User: How does a nanobody grip a helical surface where greasy leucines lie among arginines, glutamines and serines? The target is an Hpt domain-containing protein from Sphingomonadales.

Target sequence: MALVRPSASSRRCAMQDVDQQRIAQLLTLLGEERLLALGEQFAAALRDLPTQPPAHIGEILHRLKGSAASLGFPGIAGHLAAAEIGDYQLPQLAGHADGIAPCLLAAIHEASRQR

Starting nanobody: DVQLVESGGGLVQAGGSLRVSCAASGRTVSDLNVGWFRQAPGKEREFVAAINGSNGIAYYADSVKGRFTISRDSAKNTVYLQMNSLKPEDTAVYYCAALRNPDNVIAVILGEVNYWGQGTQVTVSS

Backbone model:
């Protein structure tokens, strides 16, 4: 569930579905602009999953699972792992794409407050 | 299996330039995410630069932006770090690092990789 407006609660996915420590680390290493750009690339990859050729989907899911974990989205990494074995549907994975940027923004704001 | 060999380190005066190289074997550099790290005496290894294997986009630590450039030469299977406007605080052993997942440059930036080179010493005198 992606948010239309950031708020103090960050209720949709920022605190539960993100690795705050990982995102804070990436913010330090890359800065906000590059981190958000990586998030947009990842979101686009999720959005494209239902249109990928069936012959390639397993490799794509496996590689995206690693990217999700590294970017700080362990919940989505778990869904990608389930999709690899047929226990999660591609349109449902694609449905998480719109939440990536709001979750990153919320986590970035939280990391900035704690600095 | 992937092997990484750094070369090109040396002594250079502040304000000077130096290029270090990371020759890869076992896989083409376009199938790897490759990065550079450095470690000064008594400090932890830190991220310097990385290049995404899939799209060639480069990433840099804030301390080196505008001064360092990472690039690759597929014909030589080599990744380069061109270091300009060098400062004494750039003195370190520079390590090449690689991950076989060409899409996950983030893991390389974090130092979560399987392959490290032996390192090459860069010394910047004032």

Model: It has to cover the leucines while giving the polar groups partners. Nothing here is measured: the structures are predicted, and each effect is judged by a computed score for the interface. Numbering runs sequentially along each chain, without an antibody scheme.

CDR3 makes most of the starting contacts. Its I106, I109 and L110 cover target leucines, while its D103 and E112 form salt bridges with target R63 and R22. Mutations are always in the binder, and each candidate is compared with the reference, the best design so far.

User: What does Y59F+V105R+L110F do?

Model: Computed binding goes down sharply. In the reference, CDR2's Y59 lies against target R34 and L38, V105 grazes L38, and L110 meets R22, Q25 and L26. The candidate has no reliable pose, so any of these mutations could be responsible.

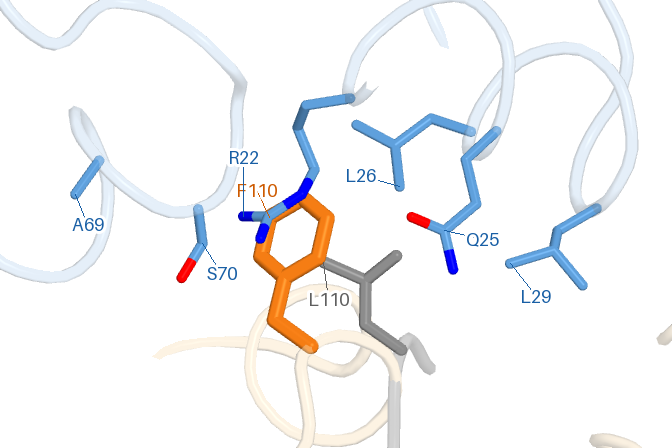
L110F overlaid on the earlier pose near target R22, Q25 and L26, with the old side chain gray, the new orange and the target blue. Only one of the repeated predictions is pictured each time, with dashes for its possible hydrogen bonds; the description keeps to bonds found in a majority of the models.

User: And L110Y+E112Y?

Model: It is strongly disfavored by the calculation, with no dependable pose. Tyrosine cannot replace E112's salt bridge to target R22, and a ring at 110 may fit poorly.

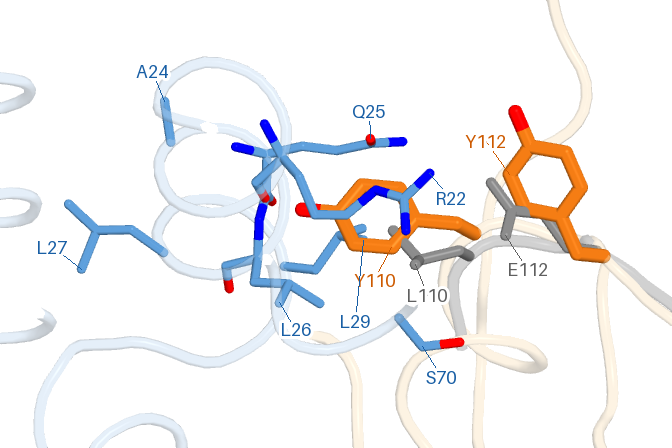
L110Y+E112Y overlaid on the earlier pose near target R22, Q25 and L26.

User: What about N55G+Y59L+I106V?

Model: The modelled interaction gets weaker. All three side chains shrink: N55 at the edge of target Q41, Y59 against R34 and L38, and I106 among L26, L38, S70 and L71. The new pose is too uncertain to explain the loss.

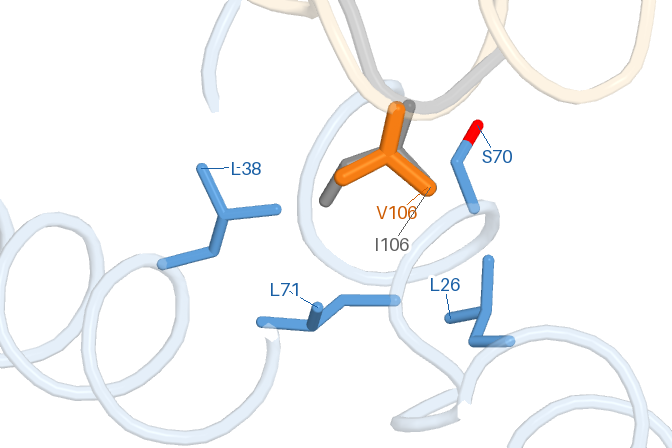
I106V beside target L26, L38, S70 and L71.

User: And I106T alone?

Model: Computed binding goes up, making this the reference. Threonine keeps target L26, S70 and L71 but lets go of L38. A smaller, polar side chain may suit the spot beside S70, although no hydrogen bond from it appears.

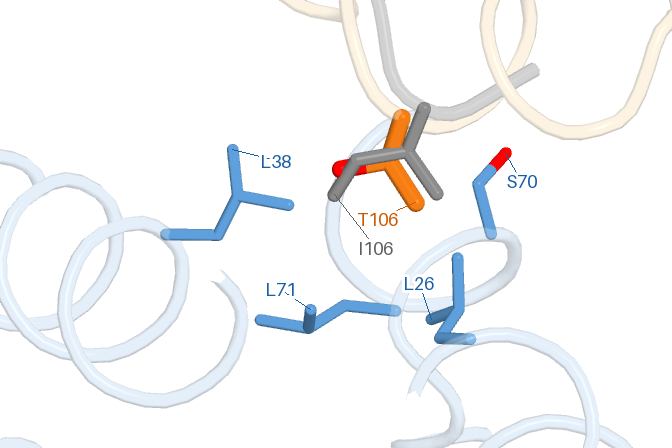
I106T beside target L26, L38, S70 and L71.

User: How does Y59R+T106V fare?

Model: It is far inferior by the score, and its placement is uncertain. Reference Y59 now touches target L38 and hydrogen-bonds to Q41. Arginine there would add positive charge near target R34, while valine swaps T106's hydroxyl for a methyl. Either could hurt.

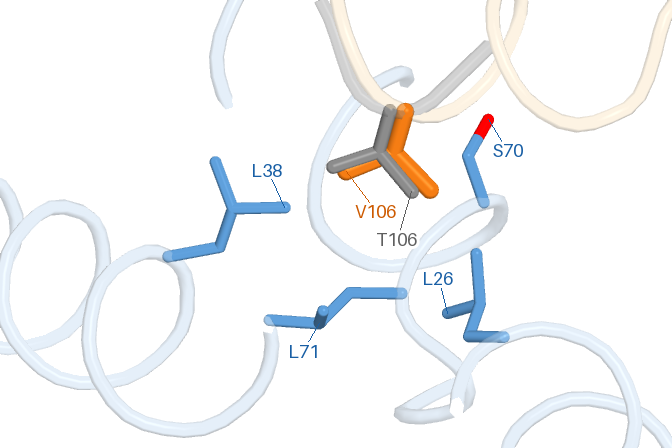
T106V beside target L26, L38, S70 and L71.

User: What about T106V+E112K?

Model: The pair is predicted to diminish binding greatly, leaving no trustworthy pose. Besides removing that hydroxyl, it reverses the charge facing target R22, plausibly turning attraction into repulsion.

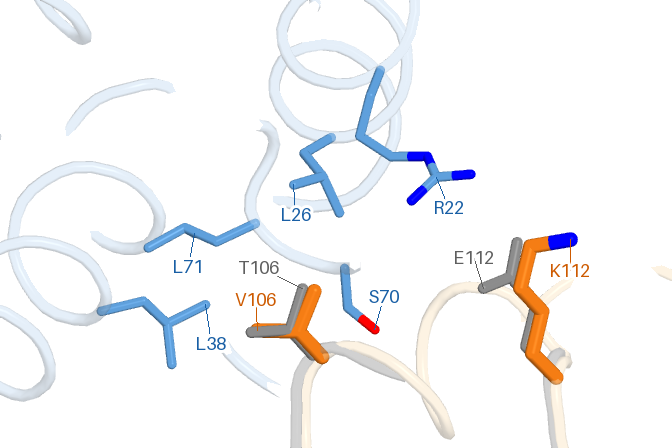
T106V+E112K with target R22, L26, S70 and L71.

User: And Y59D+A107G+L110F?

Model: The modelled interaction gets much weaker, and the pose is unresolved. Aspartate removes the ring against target L38, glycine may loosen the loop where A107 brushes S70, and phenylalanine adds bulk near R22 and L26.

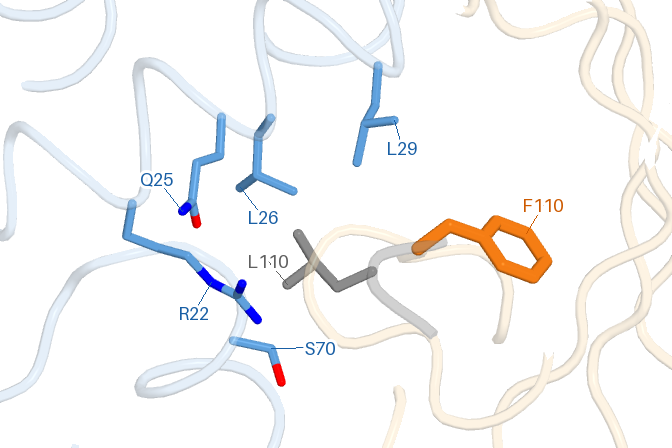
L110F near target R22, Q25, L26 and S70.

User: What comes of V29I+N33S+N104D?

Model: The calculation favors it, and all three carry forward. Binder positions 29 and 33, in CDR1, have no steady target contact before or after. D104 keeps asparagine's contact with target S67 and hydrogen bond to S70, but loses the bond to G66's backbone. Negative charge may suit this arginine-bearing surface, but the contacts don't explain the gain, and no mutation can be credited alone.

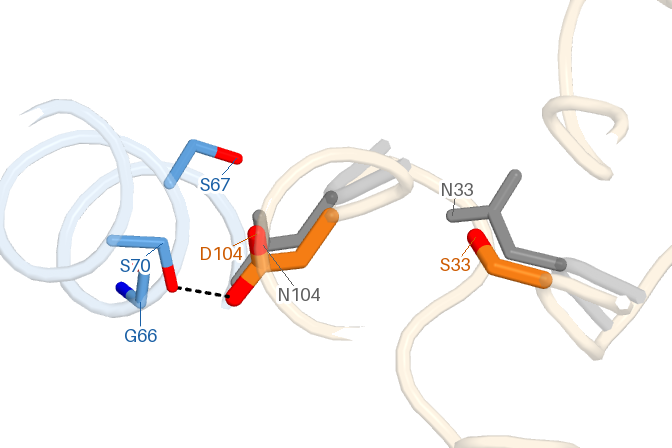
N104D and N33S, with target G66, S67 and S70.

User: Does R100D matter?

Model: Computed binding is about unchanged, so the reference stays. Neither side chain at this CDR3 position holds a target contact, which may be why the charge reversal is tolerated.

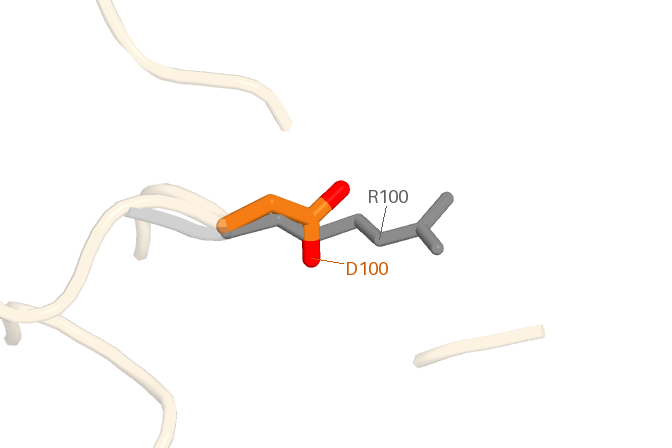
R100D, with no target residue close enough to draw.

User: And N114D?

Model: It is level by the score and is not kept. Position 114 has no lasting target contact either way, though binder I57 picks up target Q41. Added negative charge alone seems insufficient.

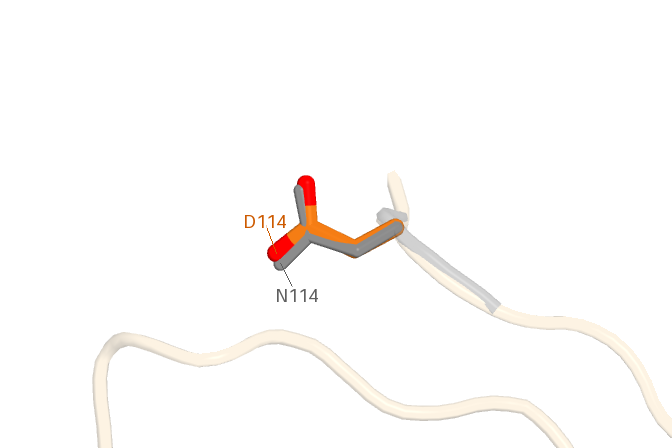
N114D, with no target residue within drawing range.

User: What about P102G+I109L?

Model: Computed binding falls steeply. P102 rests against target R63, which glycine hardly reaches, and leucine at 109 keeps target L30 but loses L29. Binder D103 gains a backbone hydrogen bond to target S67, yet thinner packing and a more flexible loop probably outweigh it.

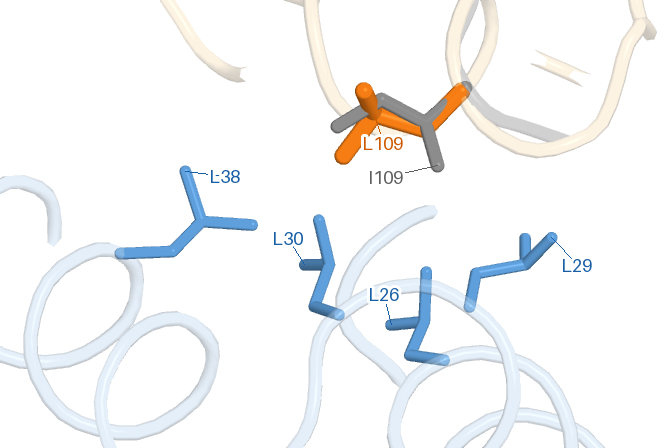
I109L among target L26, L29, L30 and L38.

User: And D103E+V105L+A107N?

Model: The calculation heavily disfavors it and finds no convincing pose. Glutamate retains the charge that pairs D103 with target R63 but lengthens its reach. The other mutations enlarge side chains that only skim target L38 and S70, so crowding is possible.

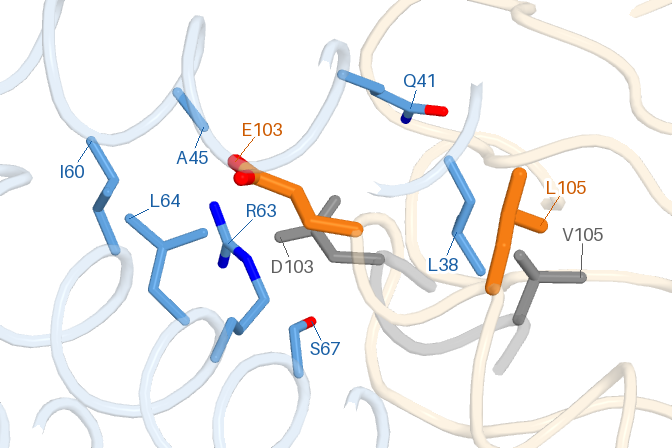
D103E and V105L near target L38, R63 and S67.

User: How does P102Q+T106S do?

Model: It is predicted to boost binding and becomes the reference. Glutamine maintains the contact with target R63, while serine keeps S70 and releases L26. Binder I109 now reaches target L26, I57 meets Q41, and D103's backbone hydrogen-bonds to S67. The loop may settle better around a smaller residue at 106, but the mutations' contributions can't be separated.

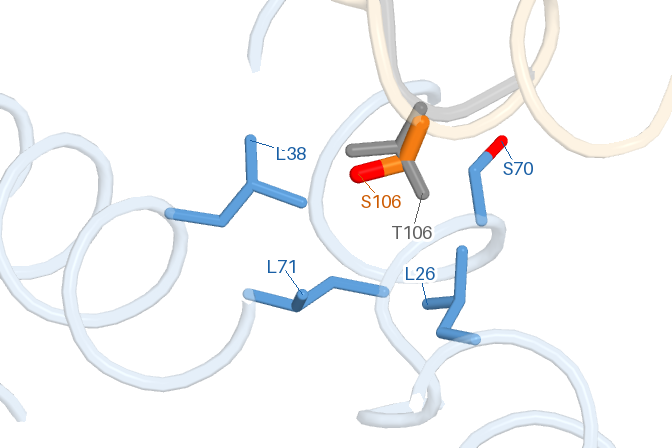
T106S beside target L26, L38, S70 and L71.

User: What does L110F do by itself?

Model: The modelled interaction weakens greatly. Phenylalanine adds target Q25 to leucine's contacts with R22 and L26. Elsewhere, binder I109 loses target L26, I57 loses Q41, and D103 no longer nestles against R63. The ring seems to displace the rest of the interface, and may also have hurt the earlier candidates carrying it.

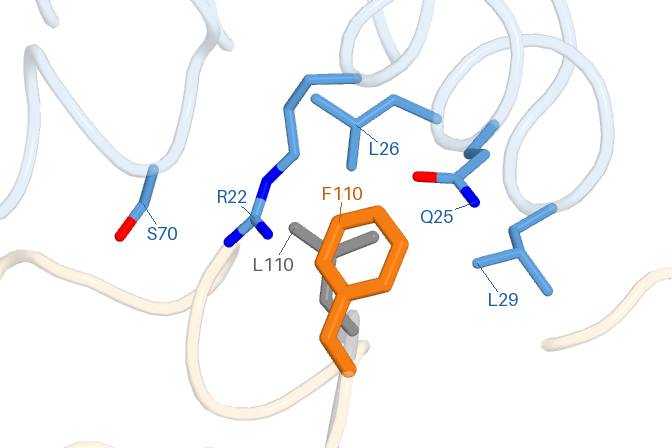
L110F near target R22, Q25 and L26.

User: And Q102Y+S106G?

Model: By the score, it is markedly inferior. Tyrosine adds a hydrogen bond to target R63, but binder D103 loses its packing there, and glycine only grazes target L26, L38 and S70. The ring may intrude on D103, or position 106 may need a side chain.

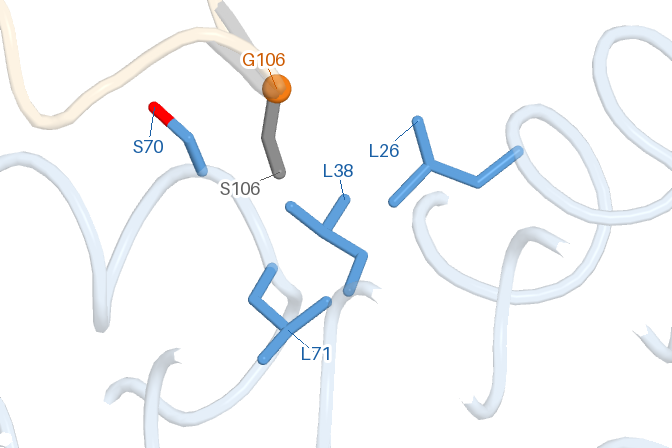
S106G beside target L26, L38 and S70.

User: What about R100D+D104N+E112K?

Model: Computed binding goes down. N104 regains the hydrogen bond to target G66's backbone and D103 picks up target L64, but K112 only brushes target R22. Since R100D was neutral earlier, the lost salt bridge is a likely cause, though D104N may contribute.

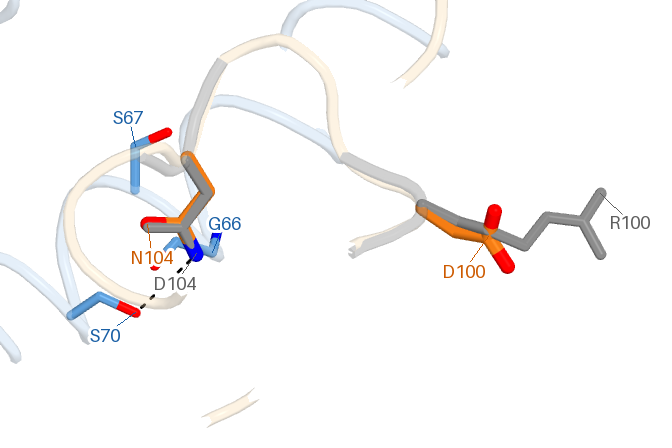
D104N and R100D, with target G66, S67 and S70.

User: And N101D+D104N+S106V?

Model: This is predicted to diminish binding severely. N101 lies against target R63 and hydrogen-bonds to its backbone, whereas aspartate, lacking the amide donor, scarcely touches it. N104 recovers the bond to target G66, and V106 reaches L26, L38 and L71 as well as S70. However, the I57, I109 and D103 contacts gained with P102Q+T106S disappear. More hydrophobic contact at 106 does not guarantee a better prediction.

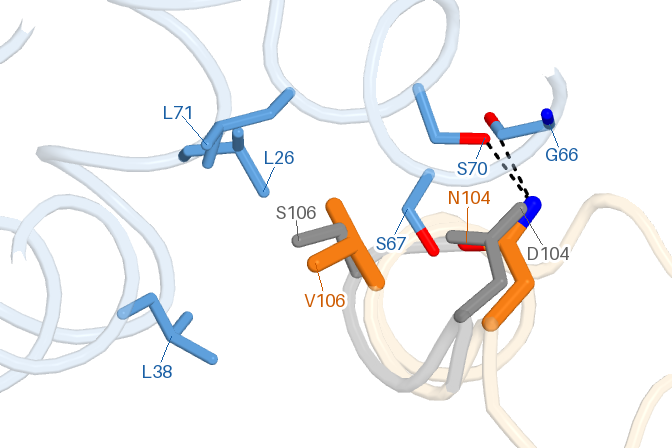
S106V and D104N with target L26, L38, G66, S70 and L71.

User: What does Y59W+V105P+L110A do?

Model: It is strongly disfavored by the calculation, with no credible pose. Tryptophan adds bulk at target L38, proline constrains the CDR3 backbone, and alanine removes most of the side chain that met target R22 and L26. Any of these could be costly.

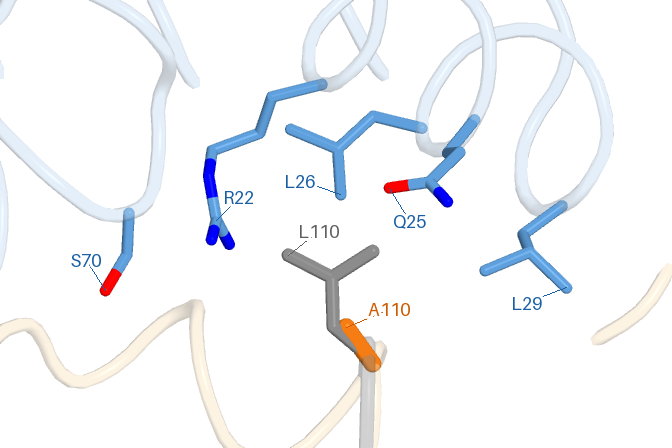
L110A overlaid on the earlier pose near target R22, Q25 and L26.

User: Which design comes out best overall?

Model: The one carrying V29I+N33S+P102Q+N104D+I106S. It is far superior to the start by the score, and its interface is confidently predicted.

Final nanobody: DVQLVESGGGLVQAGGSLRVSCAASGRTISDLSVGWFRQAPGKEREFVAAINGSNGIAYYADSVKGRFTISRDSAKNTVYLQMNSLKPEDTAVYYCAALRNQDDVSAVILGEVNYWGQGTQVTVSS

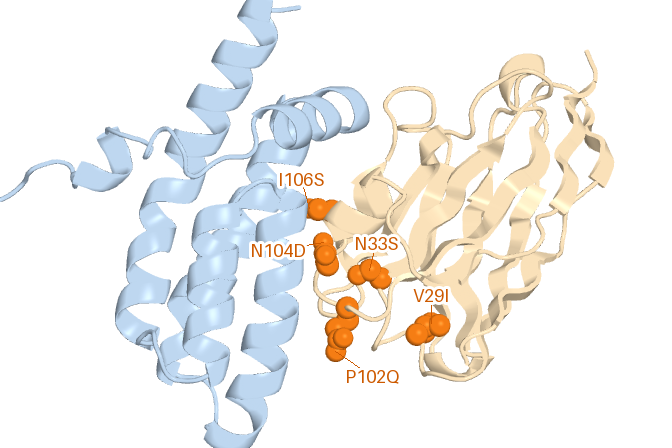
The final complex, target pale blue and binder pale orange, with side chains that differ from the start as orange spheres.

User: So what does this target want from a binder?

Model: The predictions favor a CDR3 with a polar stretch followed by aliphatic side chains. Binder N101, Q102 and D103 gather around target R63, with D103 supplying the salt bridge, and E112 pairs with target R22. Binder D104 hydrogen-bonds to target S70, beside a small hydroxyl-bearing residue at 106. I109 and L110 cover the target's L26, L29 and L30 patch. Outside CDR3, framework F47 meets target L30, and CDR2's I57 and Y59 meet Q41 and L38.

The clearest thing to avoid is phenylalanine at binder position 110. Candidates that replace Y59, V105 or E112, or put valine or glycine at 106, are also disfavored, though those mutations always came with others. Extra negative charge away from the interface brings no predicted benefit, and a new contact is of little value when its neighbors lose theirs.